Biochemist: The target is a ribosomal protein eL8/eL30/eS12/Gadd45 domain-containing protein from Populus.

Target sequence: MVTAKKTKKTHESINNRLALVMKSGKYTLGYKTVLKSLRSSKGKLILLSNNCPPLRKSEIEYYAMLAKVGVHHYNGNNVDLGTACGKYFRVSCLSIVDAGDSDIIKTVPGDH

Starting binder: GGEEERREGEEEAREFRIIVEIEREIERLVEENRGANDRAFERLLRRFVRRLPRSLLPFIRRYYRQKAREAQ

Folding the sequences together gives this model.
């Protein structure tokens, strides 16, 4: 997927890539650590749930723009994203620091 | 490991709720005034300032201005 896709297939594809990041890569979950990853230039791709509050989204997008890091708007809520990360808690935002074996950074488009 | 993730998850949930709350209050305020009401906004902000990170304040003010503009 070179461009953003809004289909069921895109949702499944990103979940598999995300699971591989959780197993083999480096990441941080949650608002404060996502911002820290951008400030320290460690984040490579940001994912936001579809119910991420507009205020939080605006702040993250601003710092991602400054760091030239893509932001992907995940096609699921914070429960869906948390589950995709293999977590028992809700996740509204996450930062991928090292994709590990996953091609998520190359294949998942990030918005400005 | 697991305890750190649990604490981070709980803090995230609390901050999420507070952020949603102030967003809704700002939206209500600008809708009722059909635009800006800076005095009312400052009163609203004072009720939340202790419950939110200070680094968020510029973005809260920007959000308010954007919503006020949209409500005109």
């Amino acid at each position: 997927m070179v461009t953003a896709k809004k289909t069921k297939k895109t949702h499944e594809s990103i979940n598999n890539r995300l699971a591989l990041v959780m197993k083999s890569g480096k990441y941080t979950l949650g608002y404060k650590t996502v911002l820290k990853s951008l400030r320290s230039s460690k984040g490579k791709l940001i994912l936001l749930s579809n119910n991420c509050p507009p205020l939080r989204k605006s702040e993250i997008e601003y710092y991602a723009m400054l760091a030239k890091v893509g932001v992907h708007h995940y096609n699921g809520n914070n429960v869906d994203l948390g589950t995709a990360c293999g977590k028992y808690f809700r996740v509204s935002c996450l930062s991928i620091v090292d994709a590990g074996d996953s091609d998520i950074i190359k294949t998942v488009p990030g918005d400005h | 490991g697991g305890e750190e993730e649990r604490r981070e998850g709980e803090e995230e949930a609390r901050e999420f709720r507070i952020i949603v709350e102030i967003e809704r209050e700002i939206e209500r305020l600008v809708e009722e005034n059909r635009g800006a009401n800076d005095r009312a906004f400052e009163r609203l902000l004072r009720r939340f300032v202790r419950r939110l990170p200070r680094s968020l304040l510029p973005f809260i003010r920007r959000y308010y201005r954007q919503k006020a503009r949209e409500a005109q």

Structural biologist: The interfaces are modelled and the effects on binding are predicted from them, so nothing here is measured.

Biochemist: What do E to L at binder position 8 and F to I at position 59 do?

Structural biologist: They are predicted to weaken binding, so the starting design remains the incumbent. Its E8 hydrogen-bonds to target T33, and its F59 rests against target E59, Y62 and Y63. The variant has no reliable placement; losing either the polar group or the ring could be responsible.

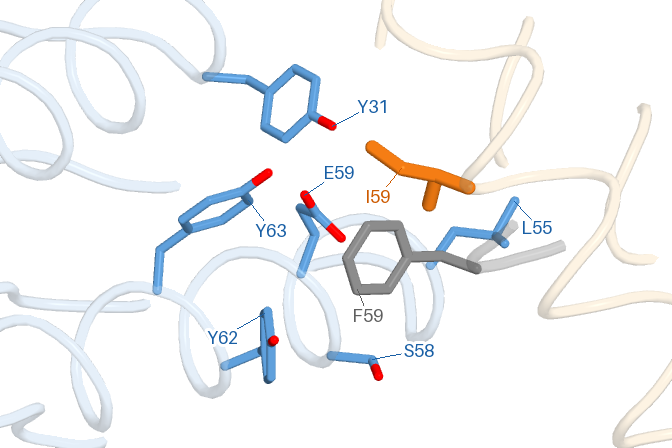
F to I at position 59 near target E59, Y62 and Y63, with the old side chain gray, the new orange and target residues blue. Here and below, any dashes link polar atoms that lie close in one sampled model; some don't hold up in repeat predictions, and the text doesn't count them.

Biochemist: And L to N at position 56?

Structural biologist: Computed binding goes down. Binder L56 meets target L55, and with asparagine the pose becomes uncertain. A polar amide probably makes a poor partner for that leucine.

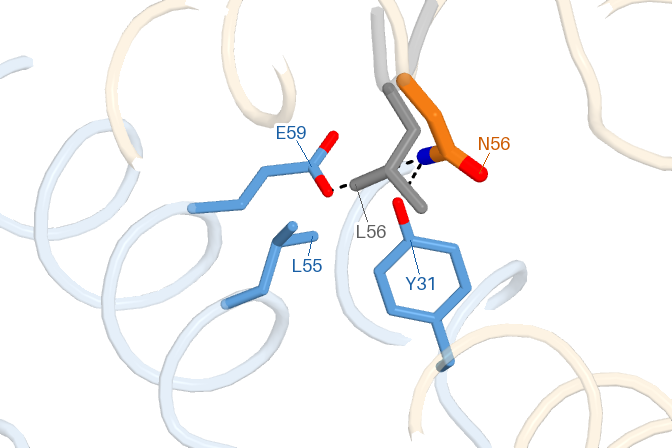
L to N at position 56, with target Y31, L55 and E59.

Biochemist: What about I to Y at position 60?

Structural biologist: That is computed to be unfavorable. Binder I60 also touches target L55. Tyrosine may be too bulky here, though there is no dependable pose to confirm it.

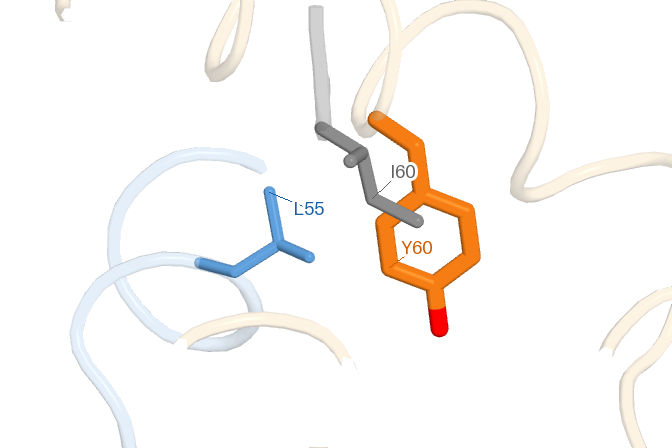
I to Y at position 60, beside target L55.

Biochemist: How does I to T at position 19 fare?

Structural biologist: It is predicted to strengthen binding greatly and becomes the incumbent. Both side chains lie against target P53 and L55, though threonine is smaller and more polar. Elsewhere, binder E15 gains contact with target Y31, and binder E12 switches a hydrogen bond from the backbone of target Y31 to that of S92. Binder R6 and F16 lose target Y88 and S92, respectively. These shifts don't clearly explain so large a gain.

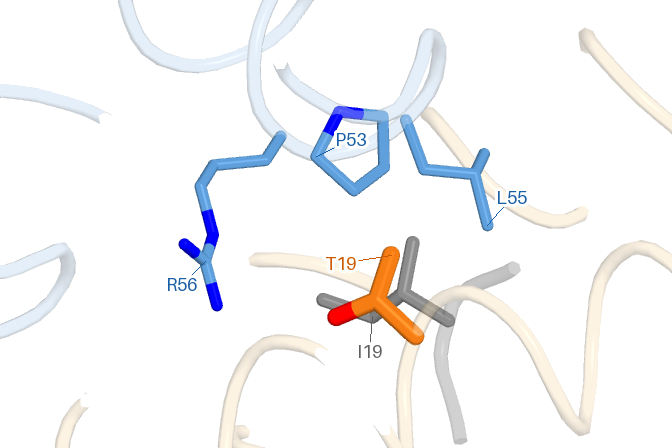
I to T at position 19, with target P53, L55 and R56.

Biochemist: From there, G to L at position 9 with T to E at position 19?

Structural biologist: Computed binding drops sharply, and no clear pose emerges. Binder G9 only grazes target F89, so leucine adds bulk there, while glutamate would bring charge to the nonpolar target P53 and L55. Either could hurt.

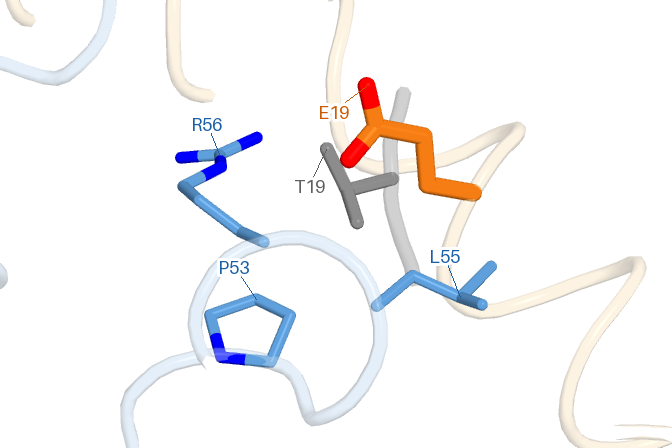
T to E at position 19, with target P53, L55 and R56.

Biochemist: And F to I at position 16?

Structural biologist: By the model, it is far less likely to bind. Binder F16 sits against target P53, and the variant can't be placed reliably. A flat ring probably covers proline better than a branched chain does.

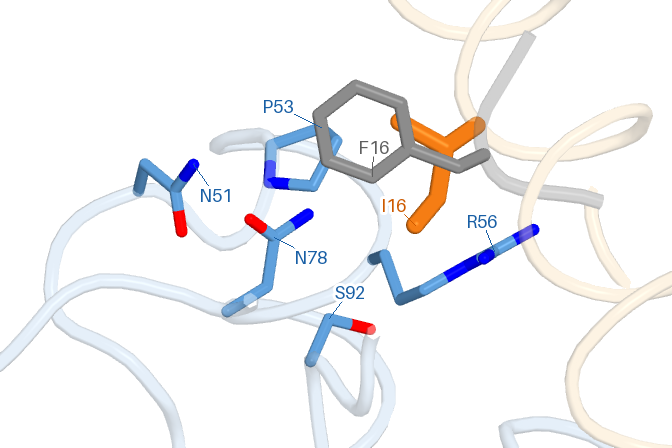
F to I at position 16, near target N51, P53 and S92.

Biochemist: What of E to P at position 5 with I to V at position 22?

Structural biologist: The pair is predicted to weaken binding. Binder E5 touches target F89 and forms a salt bridge with target K87; proline merely brushes F89. Either residue at position 22 only skims target L55. Among other shifts, binder E15 trades target Y31 for a salt bridge with K32. The lost charge or proline's strain on the helix may matter, but neither mutation is isolated.

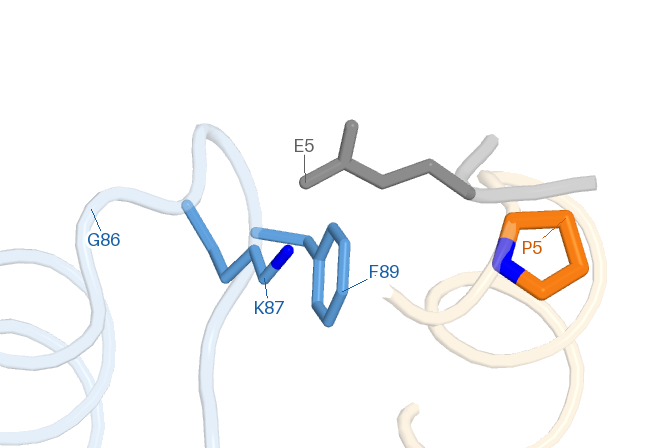
E to P at position 5, near target K87 and F89.

Biochemist: Then E to V at position 23 and I to F at position 60?

Structural biologist: They are computed to be highly unfavorable, leaving the pose unresolved. Binder E23 lies along target P53, P54 and L55 and hydrogen-bonds to the L55 backbone, which valine's side chain cannot do. Replacing binder I60 with phenylalanine might also crowd that leucine.

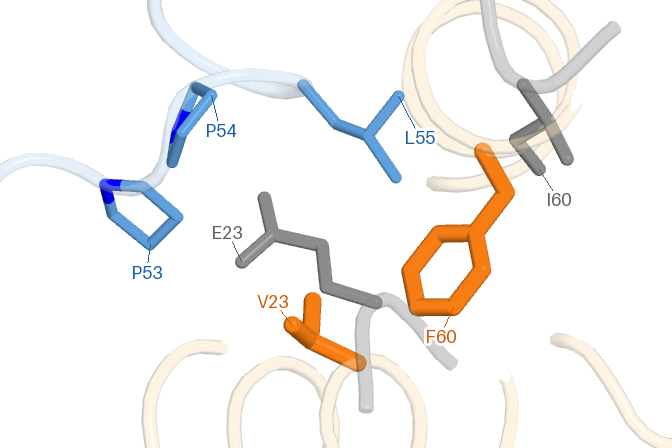
E to V at position 23 and I to F at position 60, overlaid on the incumbent's pose by target P53, P54 and L55.

Biochemist: What happens with E to D at position 12?

Structural biologist: Computed binding goes up, making this the incumbent. Glutamate touches target V91 and hydrogen-bonds to S92. Aspartate instead meets target G30, bonds to the Y31 backbone, and holds R56 through a salt bridge and a backbone hydrogen bond. Binder E5 gains a hydrogen bond to target Y27, F16 reaches target R56, and E15 leaves target Y31 to pair with K32. The shorter acid may fit more snugly, since glutamate also bonds to target Y31 and R56 in the starting design.

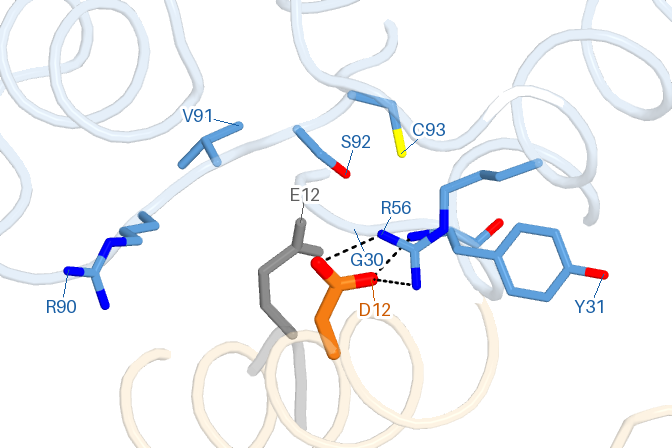
E to D at position 12, with target G30, Y31, R56 and S92.

Biochemist: On that background, what does I to Y at position 60 do?

Structural biologist: It is predicted to weaken binding severely. Isoleucine's contact with target L55 again gives way to an uncertain pose, consistent with limited room for a ring.

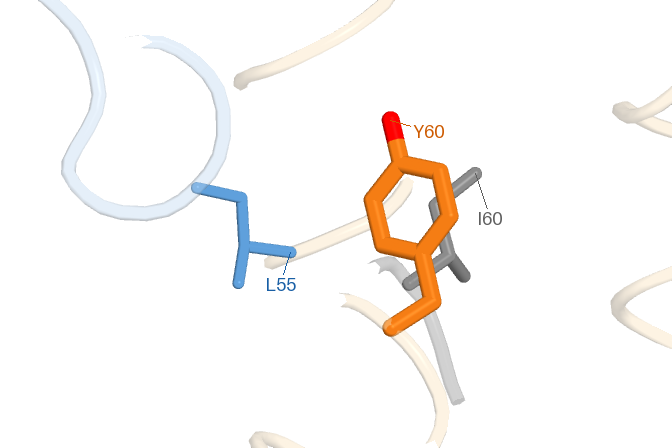
I to Y at position 60, next to target L55.

Biochemist: And F to S at position 16?

Structural biologist: Computed binding falls steeply. Binder F16 now nestles among target N51, P53, R56 and S92. Serine is presumably too small to fill that space, and no trustworthy pose results.

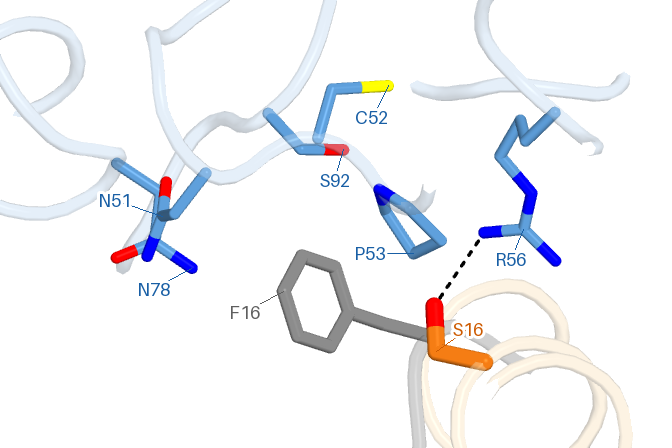
F to S at position 16, among target N51, P53, R56 and S92.

Biochemist: How about T to W at position 19 with P to V at position 53?

Structural biologist: The model makes that variant much less likely to bind and cannot settle its position. Tryptophan may overfill threonine's spot against target P53 and L55. The binder's own P53, in a loop, leans on target Y31, and valine could loosen that loop.

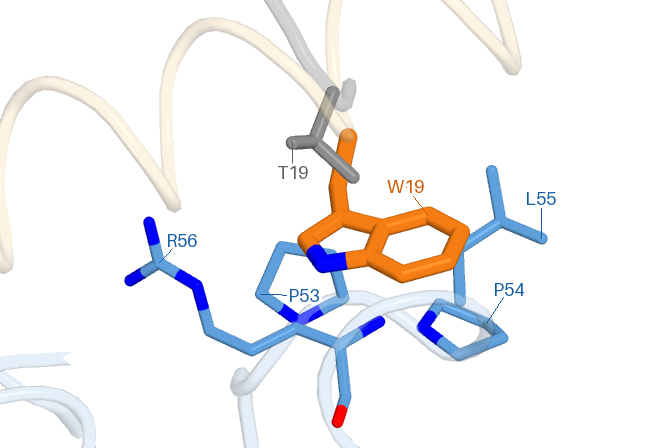
T to W at position 19, overlaid on the incumbent's pose by target P53 and L55.

Biochemist: E to R at position 15, together with F to Y at position 16?

Structural biologist: That is computed to be strongly unfavorable, with no convincing pose. Binder E15 forms a salt bridge with target K32, which arginine could repel. Tyrosine's hydroxyl might also crowd the ring's site by target N51 and P53.

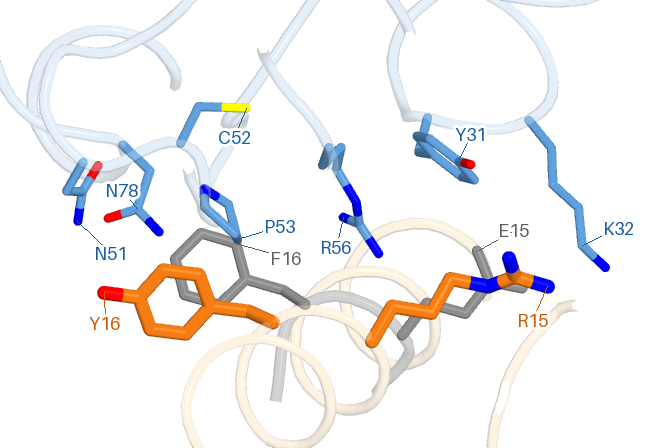
E to R at position 15 and F to Y at position 16, near target K32, N51 and P53.

Biochemist: What about E to I at position 5 and P to D at position 53?

Structural biologist: Computed binding goes far down, and the new contacts are unknown. Isoleucine cannot reproduce glutamate's hydrogen bond to target Y27 or salt bridge with K87. Aspartate puts a charge where proline's ring meets target Y31. Both may contribute.

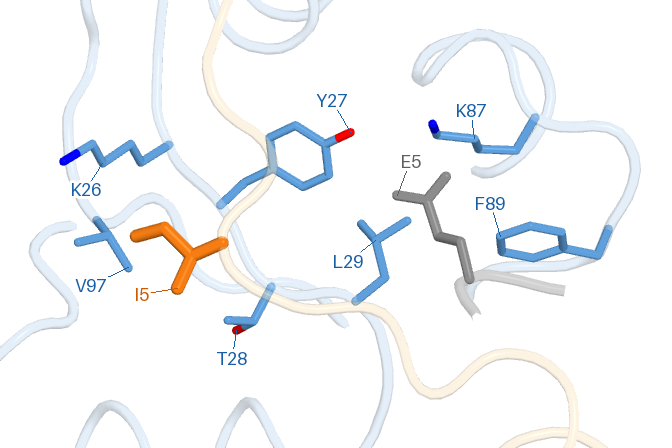
E to I at position 5, overlaid on the incumbent's pose by target Y27, L29, K87 and F89.

Biochemist: And A to E at position 13 with E to I at position 15?

Structural biologist: This variant is more likely to bind, by the model, and becomes the incumbent. Binder A13 has no consistent partner, whereas glutamate forms a salt bridge with target R90. Binder I15 gives up the bridge to target K32 but lies against both Y31 and K32, plausibly suiting their nonpolar portions. The credit can't be divided.

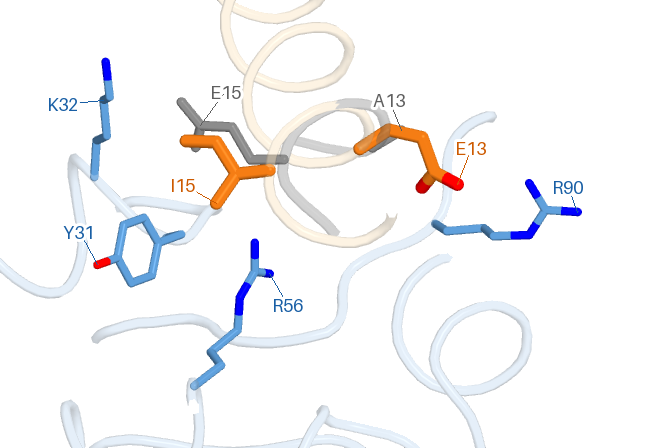
A to E at position 13 and E to I at position 15, with target Y31, K32 and R90.

Biochemist: What do E to Y at position 11 and D to E at position 12 do?

Structural biologist: They are predicted to weaken binding greatly. Binder E11's salt bridge with target K32 disappears, and tyrosine finds no lasting contact. Binder E12 keeps target G30, Y31 and the R56 salt bridge, but swaps the backbone hydrogen bond with R56 for a bond to S92. Binder E5 and I15 also lose packing against target K87 and K32, respectively. Losing the K32 bridge may compound the cost of the longer acid.

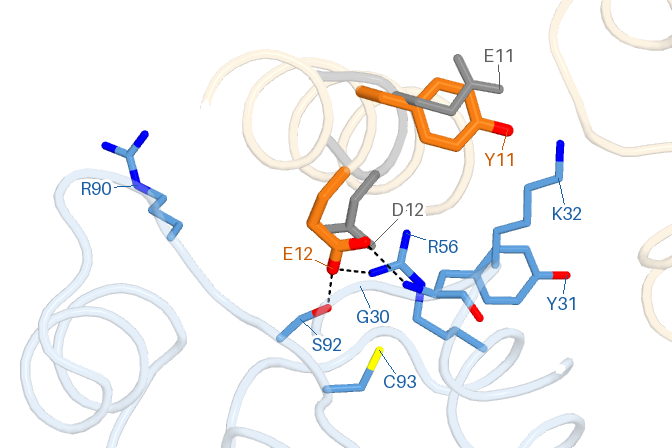
E to Y at position 11 and D to E at position 12, with target Y31, K32, R56 and S92.

Biochemist: And P to M at position 53?

Structural biologist: It is computed to be very unfavorable. Binder P53 rests on target Y31, and with methionine the placement is doubtful. Since methionine is also nonpolar, proline's shape or rigidity probably matters.

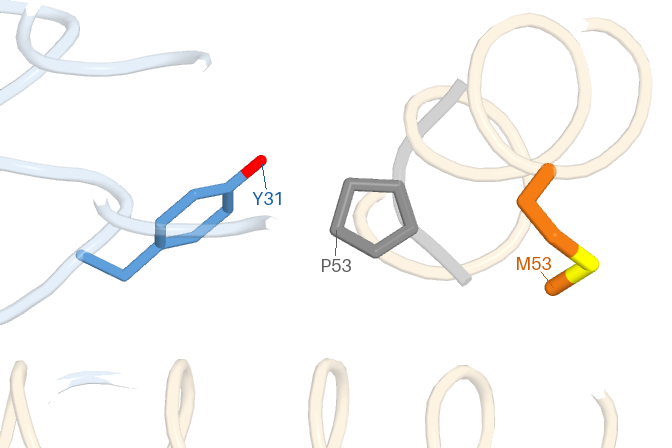
P to M at position 53, overlaid on the incumbent's pose by target Y31.

Biochemist: Which design is best overall?

Structural biologist: The one carrying T19, D12, E13 and I15, predicted to bind far better than the start: GGEEERREGEEDERIFRITVEIEREIERLVEENRGANDRAFERLLRRFVRRLPRSLLPFIRRYYRQKAREAQ

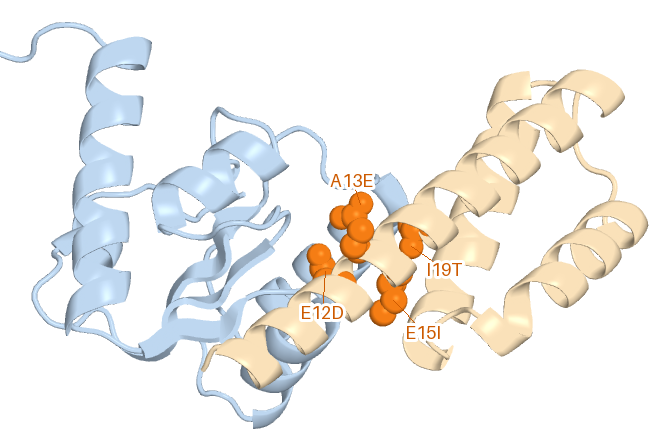
The final complex, with the target pale blue, the binder pale orange and the changed side chains as orange spheres.

Biochemist: So what does this target want from a binder?

Structural biologist: The predictions favor acids along the binder's first helix: E5, E11, D12 and E13, facing target K87, K32, R56 and R90, respectively. At position 12, the shorter acid is preferred.

They also favor closely fitted packing around target P53 and L55: binder phenylalanine at 16, threonine at 19, aliphatic residues at 56 and 60, and E23 bonding to the target backbone. Binder I15 and P53 cover target Y31, while binder F59 meets target Y62 and Y63.

Single mutations argue against isoleucine or serine at 16, methionine at 53, asparagine at 56 and tyrosine at 60. Paired mutations suggest, less firmly, avoiding bulk or charge at 19 and keeping the acids at 5, 11 and 23.